Researcher: The target is a carboxymuconolactone decarboxylase-like domain-containing protein: MARLKALNPEEATGKTKELFDVVNSKMGMVPNMMRTMGNSPAALNAYLGFNAALNSASIGGRLGELIALTVAGENGCNYCNSAHSYIGDKIGLDAAAIEQARSGTSADPKINAALVFVKAILNSRGHVSDTAFEDIKAAGYNDTQIVEIVAKVSLSIYTNYLNIVAGTDIDFPKLTPIQKN

The starting nanobody, numbered sequentially, is: EVQLVESGGGVVQPGGSLRLSCAASGFTIDRYNMHWVRQAPGKGPEWVSSIKALFDGTLYADSVKGRFTISRDNSKNTLYLQMNSLRPEDTALYYCARTNLFYGFYRSDLDDIDYSSQGTLVTVSS

Structure prediction before any mutation:
Amino acid sequence: MARLKALNPEEATGKTKELFDVVNSKMGMVPNMMRTMGNSPAALNAYLGFNAALNSASIGGRLGELIALTVAGENGCNYCNSAHSYIGDKIGLDAAAIEQARSGTSADPKINAALVFVKAILNSRGHVSDTAFEDIKAAGYNDTQIVEIVAKVSLSIYTNYLNIVAGTDIDFPKLTPIQKN
Amino acid sequence: EVQLVESGGGVVQPGGSLRLSCAASGFTIDRYNMHWVRQAPGKGPEWVSSIKALFDGTLYADSVKGRFTISRDNSKNTLYLQMNSLRPEDTALYYCARTNLFYGFYRSDLDDIDYSSQGTLVTVSS
């Protein structure tokens, strides 16, 4: 049950309406996460800018979605898991890649090394071991990409924490393959 | 090799209808945001309509709302623009375009086009 109101885009005014219009223009709808985050126009504006900047990052959008899935899996964010599974499918990630990323693994050795590093960041709150740092570099990630991985982890934590705290209602297809109704 | 090939242009009288098609190859159109853009003689490009990969959301320029309908048939990998109640001011070169699904929230869709078709001429004259 939602703890924070998901604002109605049709009733929004001022800066909130402006930001919802930006989201609608790019996505064709305003997801519940943005409707909830929009209770603070400052927070929504910051998220949109951060998200947009990372979309042009050298790690690319595919690895970005896999990182988001791993972070959601580690934090137990059901909203985020559903959203990123849907987006991942739409950008061409197959079901096996999505399922593996939710558990923090990949069949691709270079991608797997990144997700192991993501889990190391999360489990240590950034205090990764010298070995973990050496391993990500040995897998072929340069300084730019390591910074981008850390940034994507942080963005994903923010959206995870917001959705968990707010109890955001899921408006993406739910992932309940074992759960029968 | 990404390709977009449009068809369906021609000459029509005011009030008439045309349906434009845009066949895509080298990618799956439901994985990208797809757009129709037009360019009238002596003017810059004008965004007409979009269909989004997420939720199949459709958007229209104010000048065409209620008259034009964007759609796609994923089984044919083809984008469509149904144009009804055509007016002389709709006369333009029409082309289809794609943009990456990943967002530039503060950028125009026209700035994010990575591939577009050559264009098909639509002439609306009495």

Modeller: All structures and binding effects here are computed, not measured.

Researcher: How would you describe the impact of the binder substitution Y106M?

Modeller: Negligible, most likely. Methionine still rests against target L48 and G49, which may be enough despite losing tyrosine's contact with target V22 and hydrogen bond to N45. The baseline keeps Y106.

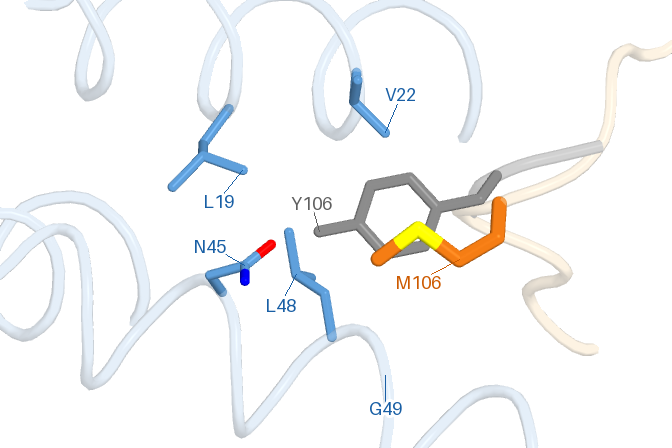
Y106M, with the old side chain gray, the new one orange, and target residues including V22, N45, L48 and G49 blue. Dashes in these pictures mark polar contacts in a single prediction; the description keeps to bonds found in a majority of the models.

Researcher: Any binding penalty from F102L?

Modeller: None; it's a predicted bonus. Leucine keeps the contacts with target G61 and I91, loses E65, and hydrogen-bonds through its backbone to target N55. A smaller hydrophobic side chain may fit these helices better. This mutant becomes the baseline.

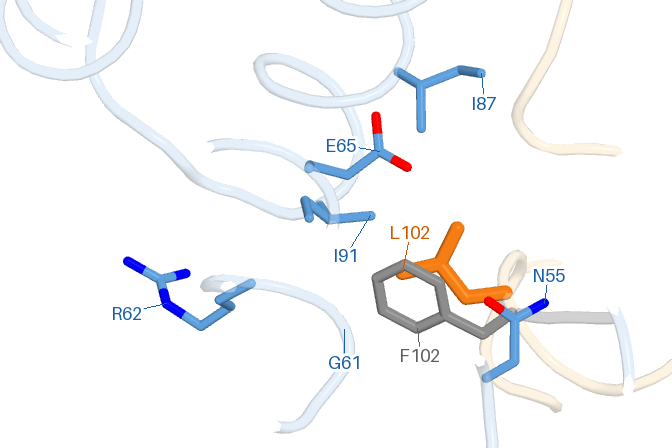
F102L beside target N55, G61, E65 and I91.

Researcher: What would you expect from R107G?

Modeller: Expect roughly unchanged binding. The hydrogen bond to target K26 comes from the binder's backbone, so glycine makes it too, although binder L59 and F105 lose some packing. R107 stays.

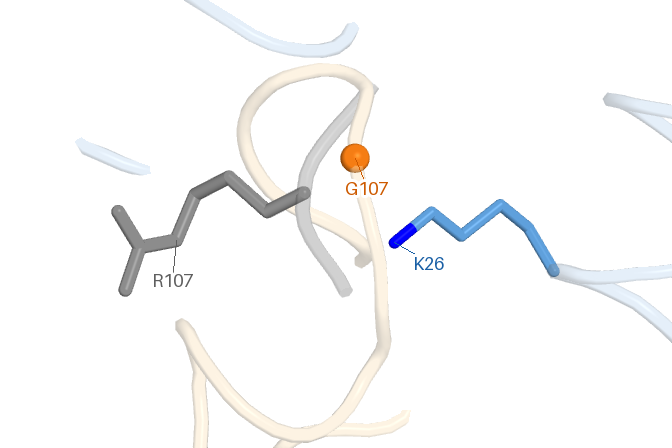
R107G beside target K26.

Researcher: Is L101V+F105G expected to increase affinity?

Modeller: Yes, an increase is expected. Valine keeps target I91 but releases K90. Glycine gives up the ring's packing against target V22, V23, K26, M27, L48 and N51, and forms a backbone hydrogen bond to K26. Binder L102 gains packing against target N55 and E65, so perhaps the loop settles differently. Neither substitution can be credited alone, and both enter the baseline.

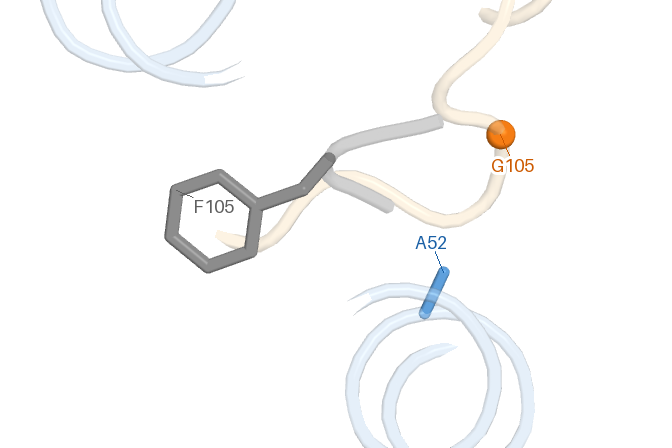
F105G near target A52, with the old binder laid onto the new pose.

Researcher: How does L54V alter recognition of the target?

Modeller: Predicted recognition worsens. Leucine lies along a target helix, against Y86, I87 and K90, whereas valine reaches only Y86. It is probably too short for that surface, so L54 stays.

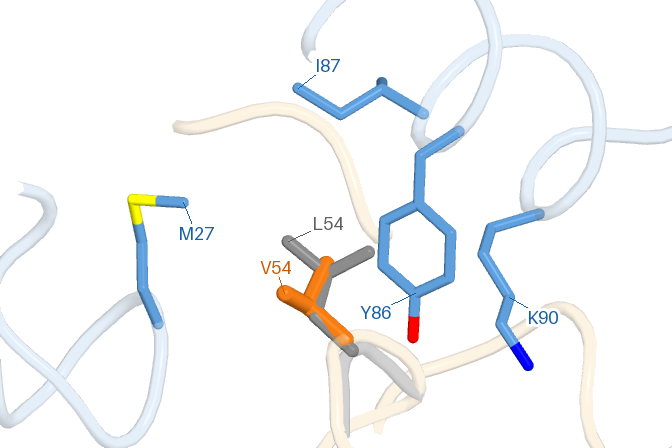
L54V beside target Y86, I87 and K90.

Researcher: What is the impact of F55Y+Y106E on binding?

Modeller: Strongly negative, the predictions suggest. Binder F55 normally sits against target M29, Y86 and F172, and binder Y106 against target V22, L48 and G49. A hydroxyl and a charge may suit these largely nonpolar patches poorly, but the mutant cannot be placed reliably, and neither substitution can be singled out. Both are dropped.

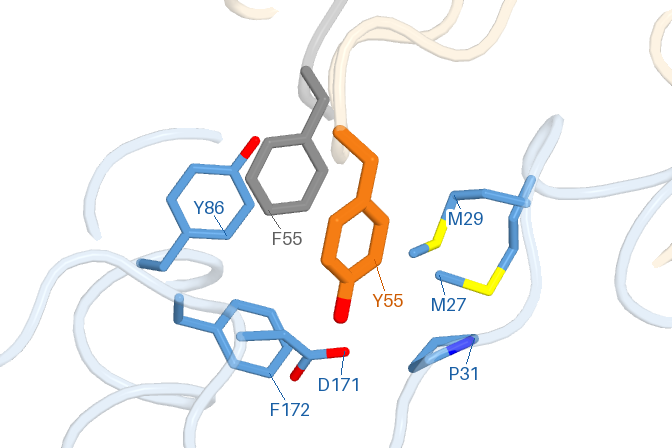
F55Y beside target M29, Y86 and F172.

Researcher: Does D109Y carry a binding penalty?

Modeller: None is predicted, and no bonus either. Aspartate hydrogen-bonds to target S25, while tyrosine leans against it, plausibly an even trade. The baseline keeps D109.

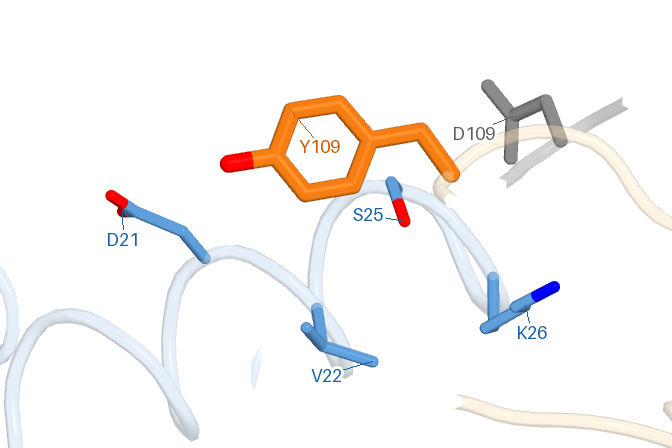
D109Y beside target S25 and K26.

Researcher: What would you expect if L54D were tested against the target?

Modeller: Expect much weaker binding. No dependable bound arrangement emerges, but a short, charged side chain is presumably a poor replacement for leucine's hydrophobic contact with target Y86, I87 and K90. Leucine remains.

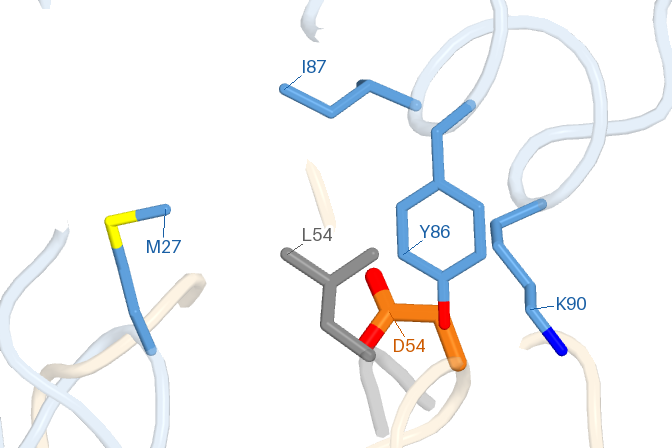
L54D laid onto the earlier design's pose, near target Y86, I87 and K90.

Researcher: Should Y103G+G105F increase affinity?

Modeller: No; little change is expected. Tyrosine contacts target K26 and A52 and hydrogen-bonds to N51 and N55, whereas glycine only grazes N55. Meanwhile, the restored phenylalanine regains its old patch, including target V22, M27 and L48. One ring may compensate for losing the other. The baseline stands.

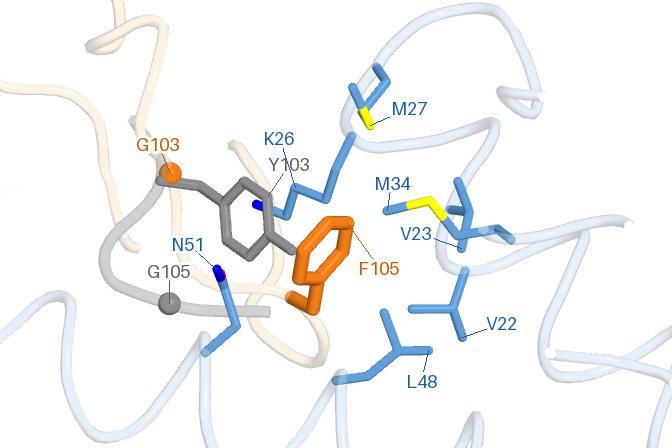
Y103G+G105F near target V22, K26, M27 and L48, with the old binder laid onto the new pose.

Researcher: How does L102Y change the way the binder recognises the target?

Modeller: Recognition is predicted to worsen. Tyrosine keeps leucine's contacts with target N55, G61, E65 and I91 and adds I87. However, binder G105 and S108 lose backbone hydrogen bonds to target K26, while binder R107 gains one. Since phenylalanine also trails leucine, aromatic bulk may displace the loop. L102 stays.

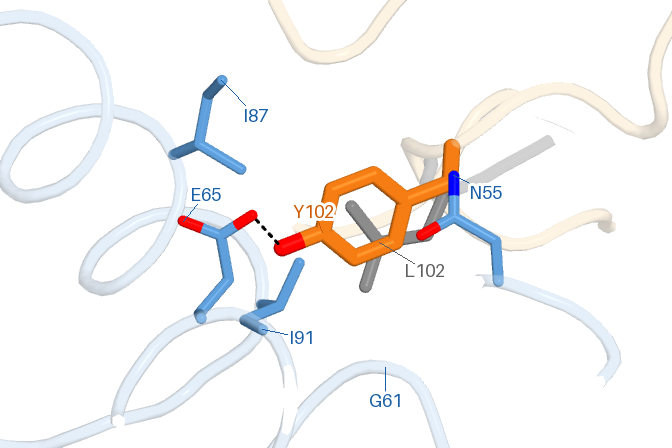
L102Y beside target N55, E65, I87 and I91.

Researcher: How would you describe the effect of K52A+D112G?

Modeller: Very negative for predicted binding. Binder K52 hydrogen-bonds to the backbone of target S25 and K26 and lies along K26, M27 and G28; alanine retains only M27. Glycine removes aspartate's salt bridge with target K26. Either loss could be responsible, and neither substitution is kept.

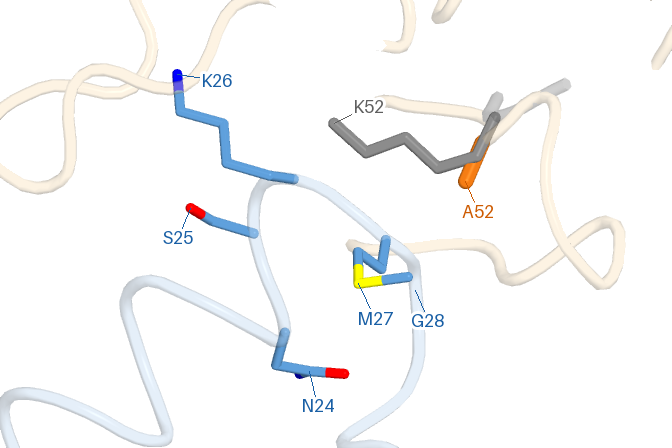
K52A beside target S25, K26, M27 and G28.

Researcher: Any binding penalty from F55L?

Modeller: Yes, a large predicted penalty. Leucine preserves the contacts with target M29 and Y86, including the backbone hydrogen bond, but misses F172. Binder R72 also ends up near the like-charged target K90. The ring seems necessary to span this patch, so F55 stays.

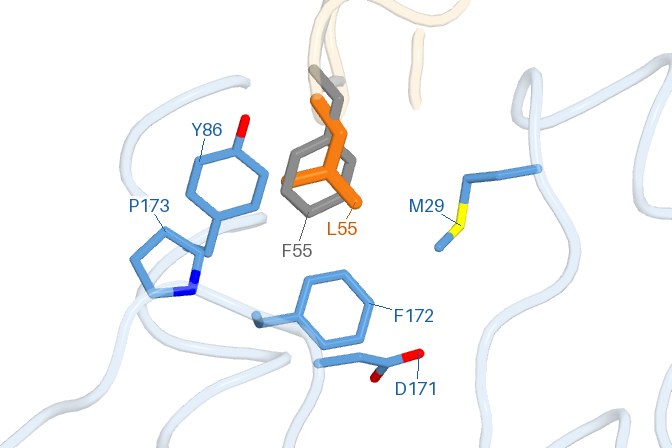
F55L beside target M29, Y86 and F172.

Researcher: What should I expect from L102D+S108K?

Modeller: Expect far weaker binding. Aspartate leaves target G61, E65 and I91, forming a salt bridge with K26 and a hydrogen bond to N55. Lysine merely brushes target K26, without serine's backbone hydrogen bond. Lost hydrophobic packing or neighbouring positive charges could be to blame. The baseline takes neither.

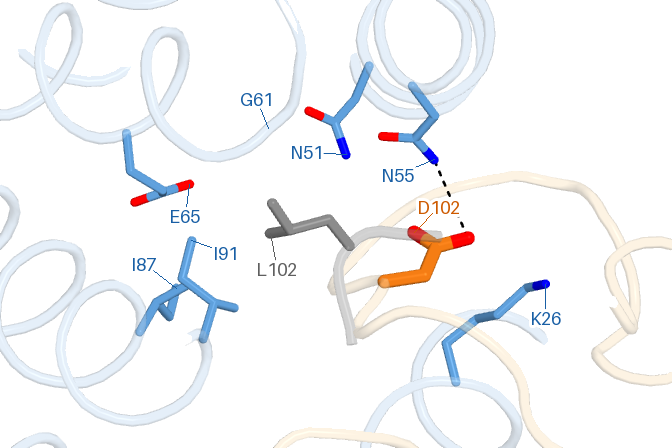
L102D among target K26, N55, E65 and I91.

Researcher: Is D109S expected to raise affinity?

Modeller: No; a large decrease is expected. Serine loses the hydrogen bond to target S25 and finds no lasting contact, while binder K52 and L59 lose touch with target G28. Because tyrosine is tolerated, reaching the target may matter more than charge. D109 remains.

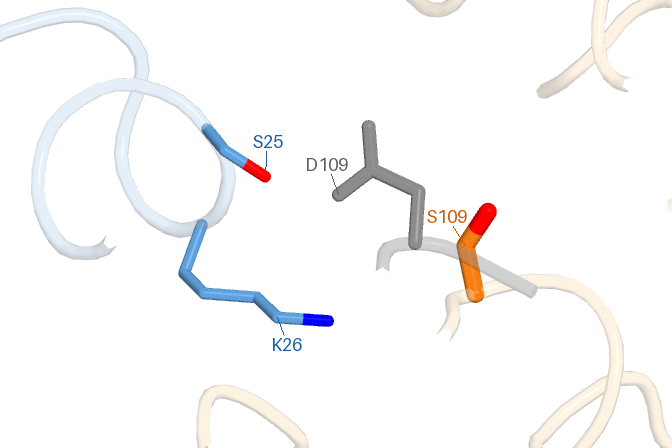
D109S near target S25 and K26.

Researcher: How does D112E alter recognition?

Modeller: Predicted recognition improves. Aspartate forms a salt bridge with target K26, yet the longer glutamate hardly meets it, and a backbone hydrogen bond to that lysine passes from binder S108 to R107. These contacts don't explain the gain. This mutant becomes the baseline.

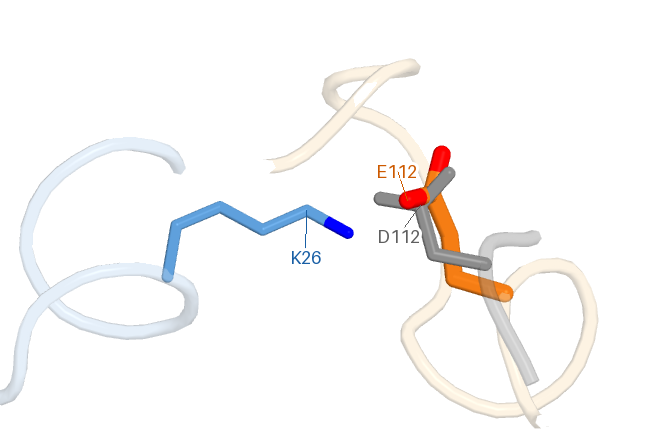
D112E near target K26.

Researcher: What impact does Y103A have on binding?

Modeller: A strongly negative one is predicted. Tyrosine rests against target K26 and A52, with a backbone hydrogen bond to N55; alanine only skims K26. Unlike in Y103G+G105F, no ring returns at binder position 105, which may explain the difference. Y103 stays.

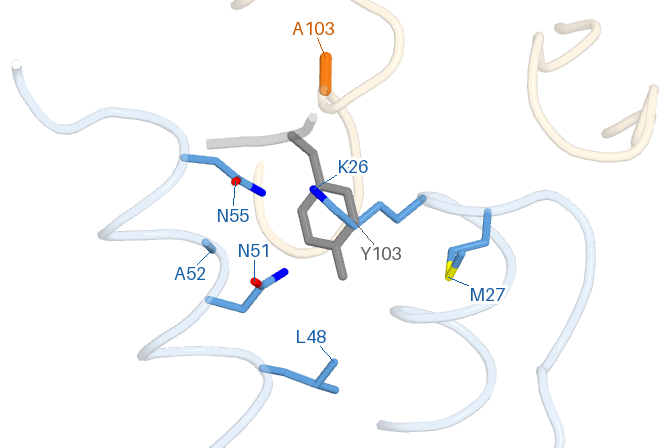
Y103A beside target K26, A52 and N55.

Researcher: Which design is best overall?

Modeller: L101V+F102L+F105G+D112E, predicted to bind far better than the start, with a confidently modelled interface: EVQLVESGGGVVQPGGSLRLSCAASGFTIDRYNMHWVRQAPGKGPEWVSSIKALFDGTLYADSVKGRFTISRDNSKNTLYLQMNSLRPEDTALYYCARTNVLYGGYRSDLDEIDYSSQGTLVTVSS

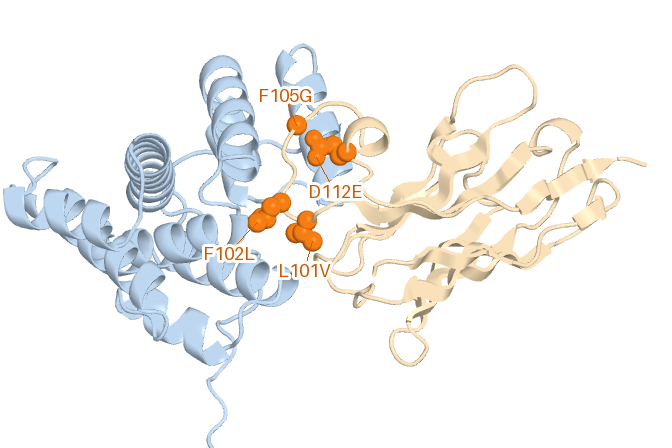
The final complex, with the target pale blue, the binder pale orange and side chains differing from the start as orange spheres.

Researcher: What does this target want from a binder?

Modeller: The predictions favor hydrophobic side chains of well-matched size: leucine at binder position 54 against target Y86, I87 and K90, phenylalanine at 55 reaching target F172, and leucine rather than an aromatic at 102 against target G61 and I91. They also favor binder V101 and G105 together, with Y103's ring retained.

Around target S25 and K26, they favor backbone hydrogen bonding, a side chain at binder position 109 that reaches the target, glutamate over aspartate at 112, and probably lysine at 52. Binder positions 106 and 107 tolerate methionine and glycine, respectively, in earlier baselines. The predictions argue against shrinking binder L54, F55 or Y103 alone and, less certainly, against putting charges on the hydrophobic patches.